Engineer: The starting design is a nanobody against a cysteine methyltransferase from Planctomycetia.

The target sequence is: MSQLPRTDRKASHSEQPASGTLIQDAVTTAVMKLREGEVVSFGDIARKAGHPRAARAAGAILSKSGDSLPWWRVVYANGHLPPCNPSLQAERLMSEGVQLRGFRVLASPQGRFRSSQSKTDS

The starting nanobody is: QVQLVESGGGLVQAGGSLRLSCAASGRTSSLKIMGWFRQAPGKEREFVAAIALSDGNTYYADSVKGRFTISRDNAKNTVYLQMNSLKPEDTAVYYCAAVNMIWIELEDEDDYDYWGQGTQVTVSS

The predicted pose of the binder on its target:
């Protein structure tokens, strides 16, 4: 009986991952992978989810998630915090080692605004 | 459902100023962000500036920061782009854009739903 081990390995390699075909599931997965101090844009999440034109869908999911997702780690591409709850977002980001000026990210340990990149964003 | 009409373009000498207007009409109460993009001949359309209509926060491309100012008149459903210290490289068709949500990639034209027809700005040396 030689089918089971090879079939399992080949089936895994030959099938497309299901999470890449559903925007909501793919976005949720990409956001859940964000670590403490990792700051990205809505477009970055859409690209990580495999749906690069779905930044608005990512935003809609985050706005409804409450604290079940780390929504505060997602900002505009130029570092500005969205005008939703920027004071709370800034407080959480600062507790994770993110540097801000007002409501704009200058530098973060991980993500789009890592220290080498953040020197050019100021 | 929302219509955007730009005005105020024209020919200006380098170092000069122009003020663009974008009047919104139709179902404007749901608009959240309005902004400006521009397209020079042979180039892709690029972000210039945006304003969040709820609190008036403004956002600028690096190439125009300090020279251009976006502002709004919510009573007239109009946004403005004050362009100072104009350079020949600012020559482009300027487009007004708008969208009904704040959770977007501000600089990505694909995230904006409503567009004006454009107004030509020409800066001569």
């Amino acid at each position: 009986m030689s089918q089971l081990p090879r079939t399992d390995r080949k089936a895994s390699h030959s099938e497309q991952p299901a999470s890449g075909t559903l925007i909501q599931d793919a976005v949720t997965t990409a956001v859940m992978k964000l670590r403490e101090g990792e700051v990205v844009s809505f477009g970055d999440i859409a690209r990580k989810a495999g749906h690069p034109r779905a930044a608005r869908a990512a935003g809609a999911i985050l706005s409804k998630s409450g604290d079940s997702l780390p929504w505060w780690r997602v900002v505009y591409a130029n570092g500005h915090l969205p005008p939703c709850n920027p004071s709370l977002q800034a407080e959480r980001l600062m507790s994770e080692g993110v540097q801000l000026r007002g409501f704009r990210v200058l530098a973060s340990p991980q993500g789009r605004f890592r220290s080498s990149q953040s020197k050019t964003d100021s | 459902q929302v219509q955007l009409v730009e005005s105020g373009g024209g020919l200006v000498q380098a170092g000069g100023s122009l003020r663009l207007s974008c009047a919104a009409s139709g179902r404007t109460s749901s608009l959240k962000i309005m902004g400006w993009f521009r397209q020079a001949p042979g180039k892709e359309r690029e972000f210039v500036a945006a304003i969040a209509l709820s609190d008036g926060n403004t956002y600028y491309a690096d190439s125009v920061k300090g020279r251009f100012t976006i502002s709004r008149d919510n009573a007239k459903n109009t946004v403005y782009l004050q362009m100072n210290s104009l350079k020949p490289e600012d020559t482009a068709v300027y487009y007004c854009a708008a969208v009904n949500m704040i959770w977007i990639e501000l600089e990505d034209e694909d995230d904006y739903d409503y567009w004006g027809q454009g107004t030509q700005v020409t800066v001569s040396s």

How does it sit on the target?

Analyst: These structures and binding effects are all model predictions, so experiments might show something different. Numbering runs sequentially along each chain, with no antibody scheme.

CDR3 makes most of the contact. Its Trp103 lies against the target's Phe42, Gly59, Ser63 and Cys84, and its Glu105 hydrogen-bonds to target Ser41 and Gly43. The target's Tyr76 meets the binder's Leu106, the backbone of Ile102 and, from CDR2, Tyr59. The binder's Asp110 and Asp113 form salt bridges with target Arg53 and Arg56, respectively.

Engineer: What does Glu105Gly do in the first round?

Analyst: It is predicted to impair binding. This CDR3 glutamate hydrogen-bonds to the target's Ser41 and the backbone of Gly43, where a loop runs into a helix. Glycine has no side chain to reach them, which probably explains the loss, though the variant has no reliable placement on the target.

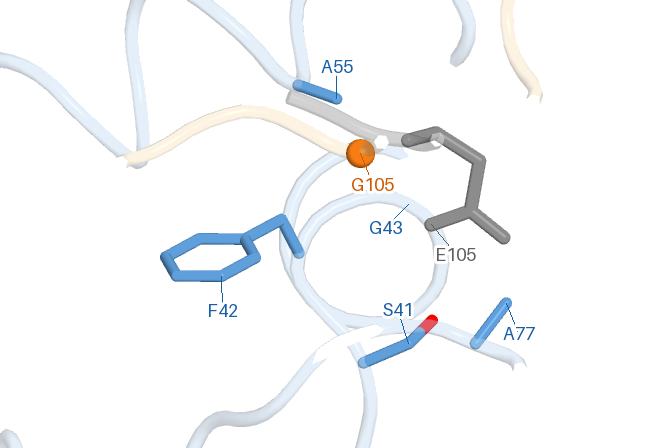
Glu105Gly, with the old side chain in gray, the new residue in orange, and target residues including Ser41, Phe42 and Gly43 in blue. Here and below, any dashes link polar atoms that lie close in one sampled model; some don't hold up in repeat predictions, and the text doesn't count them.

Engineer: And Glu105Tyr at the same position?

Analyst: That variant is predicted to bind far worse. Its pose is uncertain, so I can only reason from the glutamate. A carboxylate suits the exposed backbone amides at the start of a helix, and a bulky, neutral ring is probably a poor replacement beside target Gly43.

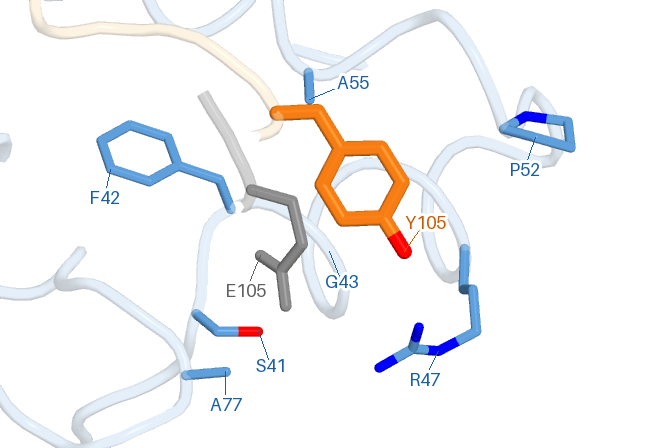
Glu105Tyr, shown with target residues including Ser41, Gly43, Arg47 and Pro52.

Engineer: How does Leu106Phe fare?

Analyst: It is predicted to bind worse than the incumbent. Leu106, also in CDR3, rests against Tyr76 in a target loop. Phenylalanine is hydrophobic too, but larger and flatter, so shape may matter here. Where its ring would sit is unresolved.

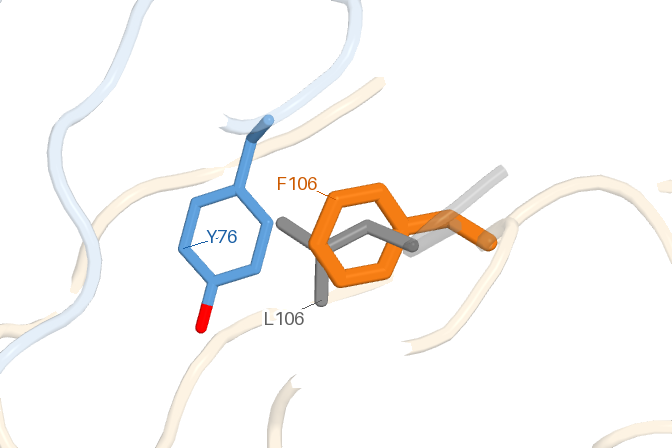
Leu106Phe beside the target's Tyr76.

Engineer: What about Glu105Gln?

Analyst: The substitution is predicted to impair binding. Glutamine keeps roughly the size of glutamate and can still form hydrogen bonds, but it is neutral. That suggests the target's Ser41 and Gly43 favor the charged acceptor, although there is no dependable pose to confirm it.

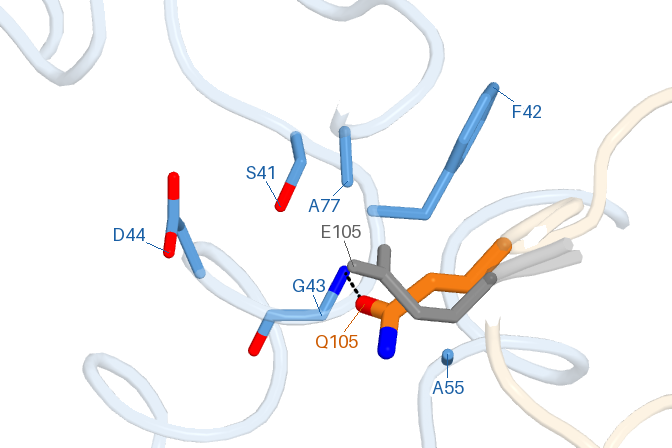
Glu105Gln among target residues including Ser41, Phe42, Gly43 and Asp44.

Engineer: What happens with Leu106Gly?

Analyst: This one is predicted to bind much worse. It removes the side chain that leans on target Tyr76 and may also loosen CDR3. Either could contribute, but the variant's position is too uncertain to tell.

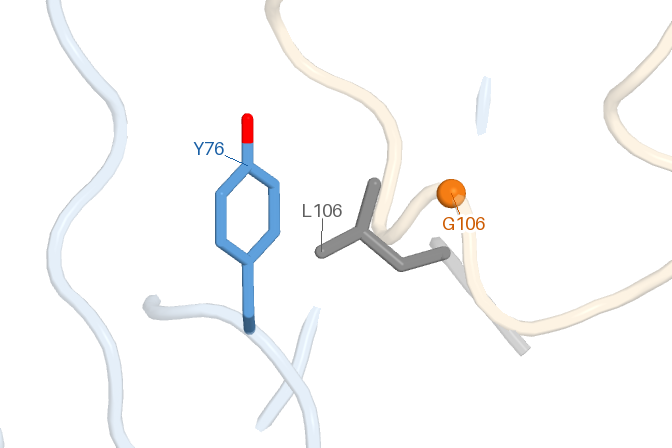
Leu106Gly near target Tyr76, with the variant laid onto the incumbent's pose.

Engineer: Over in CDR2, what does Tyr59Trp do?

Analyst: It is predicted to impair binding. The binder's tyrosine fits against Tyr76 and His80 on the target loop. Tryptophan is larger and lacks the hydroxyl, so it may not fit the same space. Its own contacts can't be assigned with confidence.

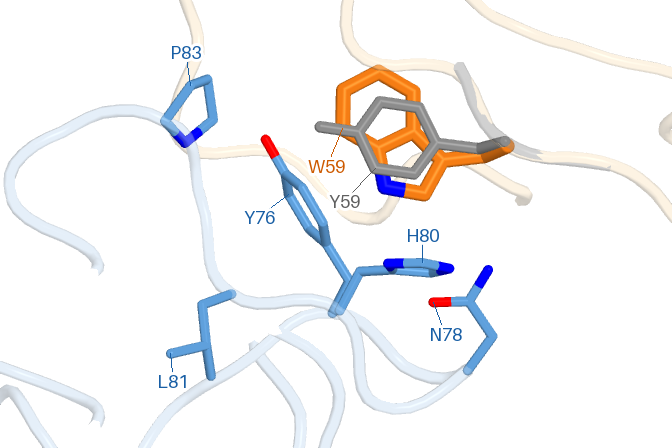
Tyr59Trp superimposed on the incumbent's pose, with target residues including Tyr76, Asn78 and His80.

Engineer: And Asp111Ile, back in CDR3?

Analyst: The design is predicted to bind worse. Asp111 lies against Arg56 on a target helix, with target Arg53 nearby. An acidic residue plausibly suits that positive patch better than a hydrophobic one, though the isoleucine's placement remains unclear.

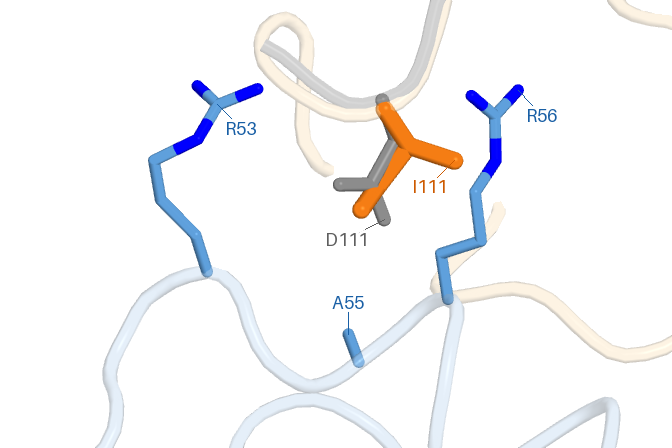
Asp111Ile with the target's Arg53, Ala55 and Arg56.

Engineer: How does the pair Val99Arg/Glu105Phe do?

Analyst: Together they are predicted to impair binding. Val99 in CDR3 only grazes target Arg56, so an arginine there might bring like charges together. Phenylalanine cannot make the glutamate's side-chain hydrogen bonds to target Ser41 and Gly43. No trustworthy pose emerges, and the effects can't be separated.

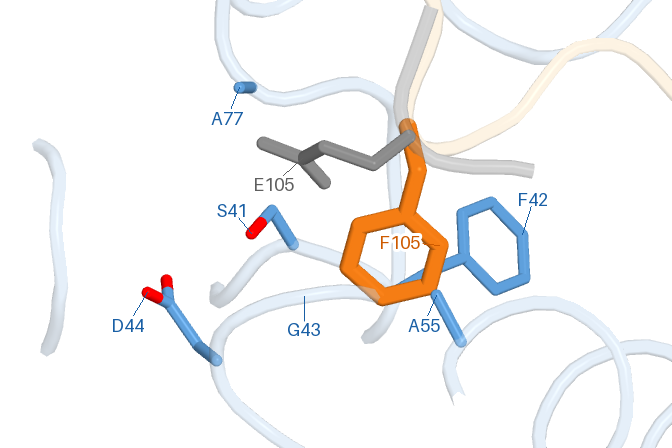
Glu105Phe laid onto the incumbent's pose, with target residues including Ser41, Gly43 and Asp44.

Engineer: What about Asn57Arg/Glu105Trp?

Analyst: That combination is predicted to bind far worse. Asn57 in CDR2 has only marginal contact with target Pro83, and neither new side chain can be placed reliably. Losing the carboxylate at binder position 105 fits the earlier rounds, but the arginine may share the blame.

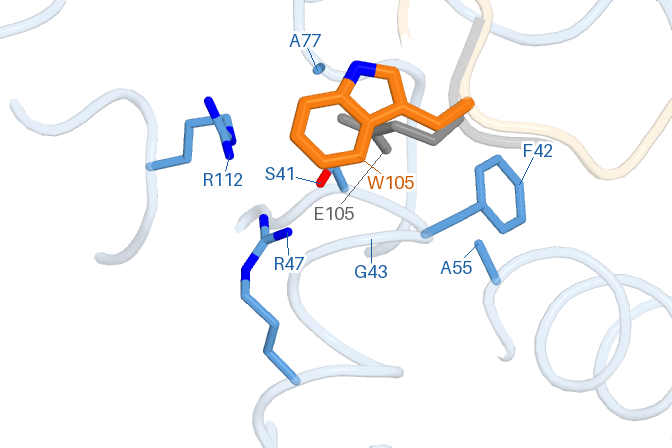
Glu105Trp overlaid on the incumbent's pose, with target residues including Ser41, Gly43, Arg47 and Arg112.

Engineer: What comes of Leu106Ile/Glu107Gln?

Analyst: The pair is predicted to impair binding. Isoleucine moves the branch point of the side chain that meets target Tyr76, while glutamine removes a CDR3 charge that just brushes target Asn78. With the pose unsettled, either change could be responsible.

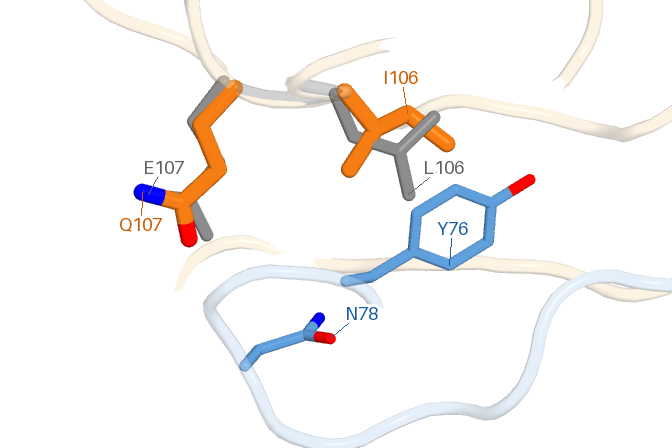
Leu106Ile/Glu107Gln laid onto the incumbent's pose, beside target Tyr76 and Asn78.

Engineer: And Leu106Tyr?

Analyst: It is predicted to bind worse. Its arrangement on the target is uncertain, but glycine, phenylalanine and tyrosine have now each fallen short of leucine. I infer that the contact with target Tyr76 favors a medium-sized aliphatic side chain at this position.

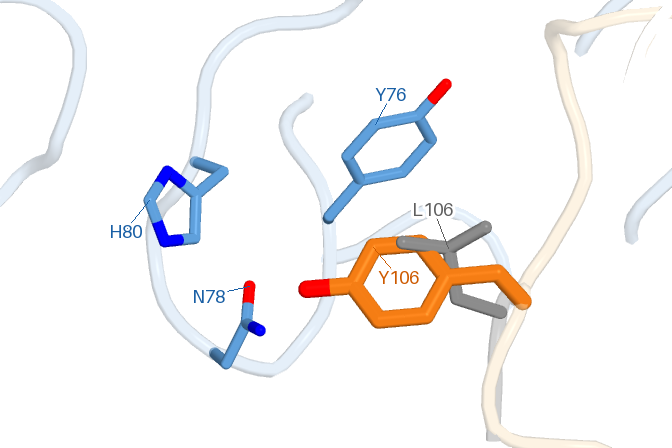
Leu106Tyr superimposed on the incumbent's pose, with target Tyr76, Asn78 and His80.

Engineer: What does Ile104Phe do?

Analyst: It is predicted to improve binding greatly, and the variant replaces the starting design as the incumbent. This CDR3 isoleucine only skims the target's Phe42, Arg56 and Tyr76, whereas phenylalanine settles against Tyr76. Elsewhere, binder Trp103 gains contact with target Trp71, and binder Glu107 gains a hydrogen bond to target Asn78. The ring probably fills an underused space and helps seat the neighboring residues.

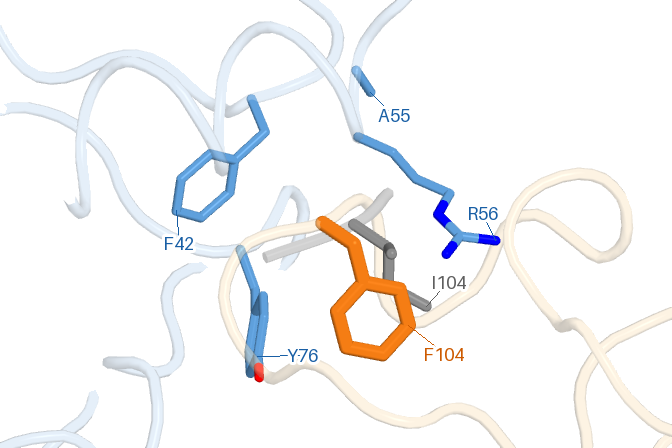
Ile104Phe among the target's Phe42, Ala55, Arg56 and Tyr76.

Engineer: On that background, how does Ile102Ser/Leu106Phe fare?

Analyst: It is predicted to bind far worse. Ile102 in CDR3 nestles against the target's Pro83 and Cys84. Serine keeps the Pro83 contact and the backbone hydrogen bond to target Tyr76, but loses Cys84. Binder Phe106 still meets Tyr76, and binder Phe104 picks up target Arg56, while the bond from binder Glu107 to target Asn78 disappears. Reduced hydrophobic contact at position 102 may matter, but Leu106Phe is unfavorable alone in the starting design, so serine can't take all the blame.

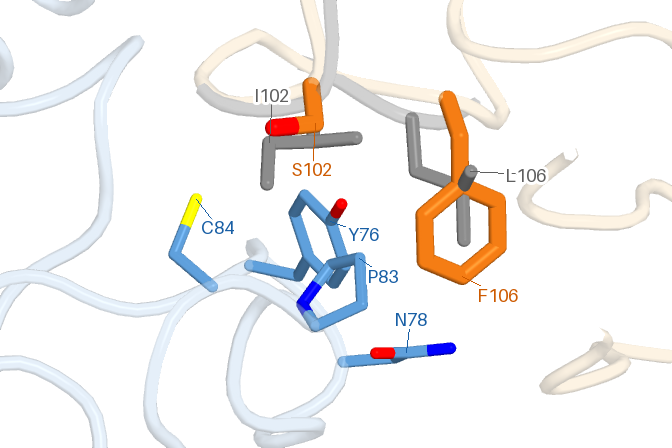
Ile102Ser/Leu106Phe with target Tyr76, Asn78, Pro83 and Cys84.

Engineer: What about Met101Thr?

Analyst: This variant is predicted to bind better, so the substitution is carried forward. Met101 in CDR3, which touches target Ala60 in the starting design, lies against target Arg56 in the incumbent, and threonine does the same. Binder Phe104 gains contact with Arg56, while binder Trp103 loses contact with target Pro82. A smaller, polar residue may suit the arginine's surroundings, but the contacts don't clearly explain the gain.

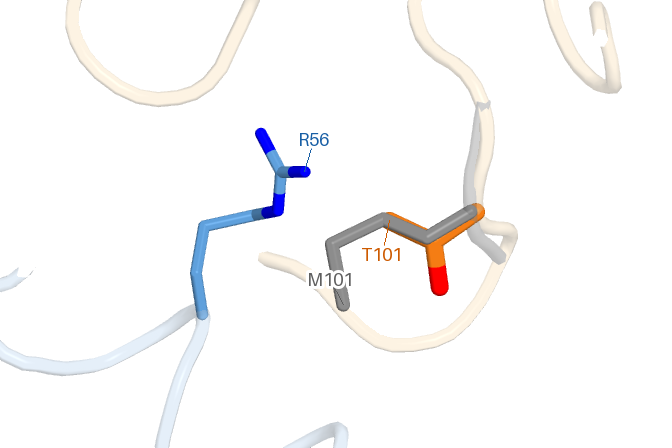
Met101Thr beside target Arg56, with the old binder laid onto the new pose.

Engineer: What happens with Ser54Arg/Ile102Val?

Analyst: The pair is predicted to improve binding, and both join the incumbent. Ser54 in CDR2 has no consistent contact with the target, whereas the longer arginine hydrogen-bonds to the backbone of target Pro83. Valine preserves isoleucine's backbone bond to target Tyr76 and its contacts with Pro83 and Cys84, while binder Phe104 loses touch with target Arg56. The new hydrogen bond is a plausible cause, but neither substitution appears alone.

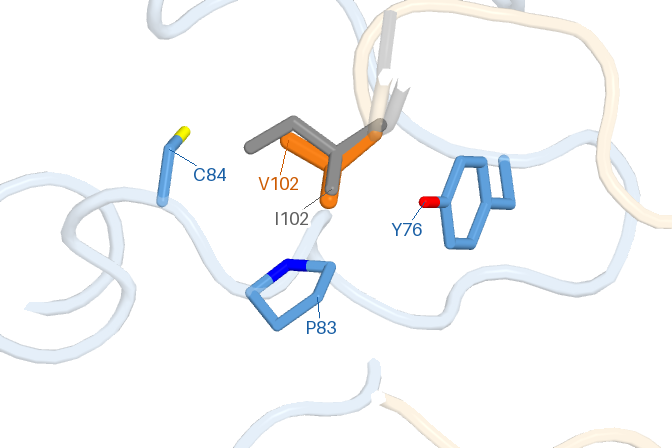
Ile102Val with the target's Tyr76, Pro83 and Cys84.

Engineer: And Val102Leu?

Analyst: Binding is predicted to stay about the same, so the incumbent keeps valine. Leucine makes the same backbone bond to target Tyr76 and also meets Pro83 and Cys84. Target Pro83 loses its contact with binder Ala52 and its hydrogen bond with binder Arg54. Either the larger side chain compensates, or those interactions contribute little.

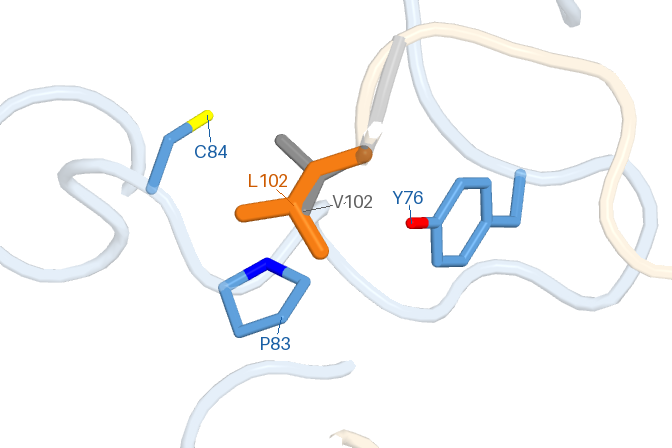
Val102Leu alongside target Tyr76, Pro83 and Cys84.

Engineer: Which design comes out best overall?

Analyst: The one carrying Ser54Arg/Met101Thr/Ile102Val/Ile104Phe. It is predicted to bind far better than the start, and its interface is modelled with confidence.

Its sequence is: QVQLVESGGGLVQAGGSLRLSCAASGRTSSLKIMGWFRQAPGKEREFVAAIALRDGNTYYADSVKGRFTISRDNAKNTVYLQMNSLKPEDTAVYYCAAVNTVWFELEDEDDYDYWGQGTQVTVSS

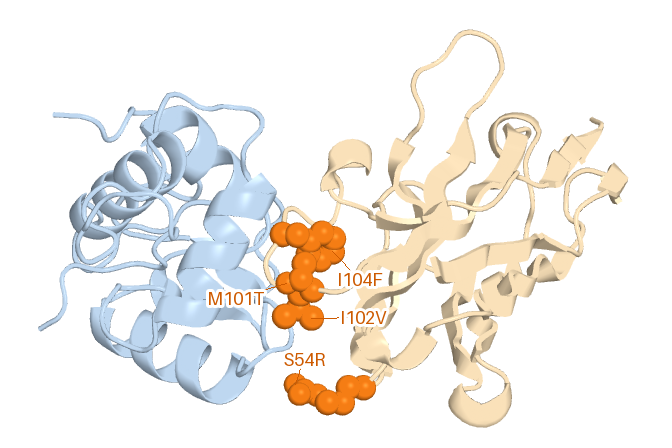
The whole final complex, with the target in pale blue, the binder in pale orange and the side chains that differ from the start as orange spheres.

Engineer: So what does this target want from a binder?

Analyst: The predictions favor a closely fitted hydrophobic stretch of CDR3. Target Tyr76 is central, contacted by the binder's aromatic Phe104, aliphatic Leu106 and CDR2 Tyr59, and the ring at 104 gives the clearest gain. Binder Trp103, never varied here, lies among target Phe42, Gly59, Leu62, Ser63, Trp71 and Cys84. Binder position 102 accommodates valine, isoleucine or leucine against target Pro83 and Cys84.

Around that core, they favor specific polar partners. Binder position 105 needs glutamate, which in the final design hydrogen-bonds to target Ser41 and the backbones of Phe42, Gly43 and Ala77. Target Arg56 is met by the binder's Asn100, Thr101, Asp111 and Asp113. Binder Glu107 and Arg54 add hydrogen bonds to target Asn78 and Pro83, though their separate value is unproven.

On the binder, the predictions argue against neutral or aromatic replacements for Glu105, glycine or a ring at 106, tryptophan at 59 and isoleucine at 111. Serine at 102 is suspect too. They favor added bulk where a side chain falls short of the target, as at 104, and keeping the shape and charge of residues that already fit.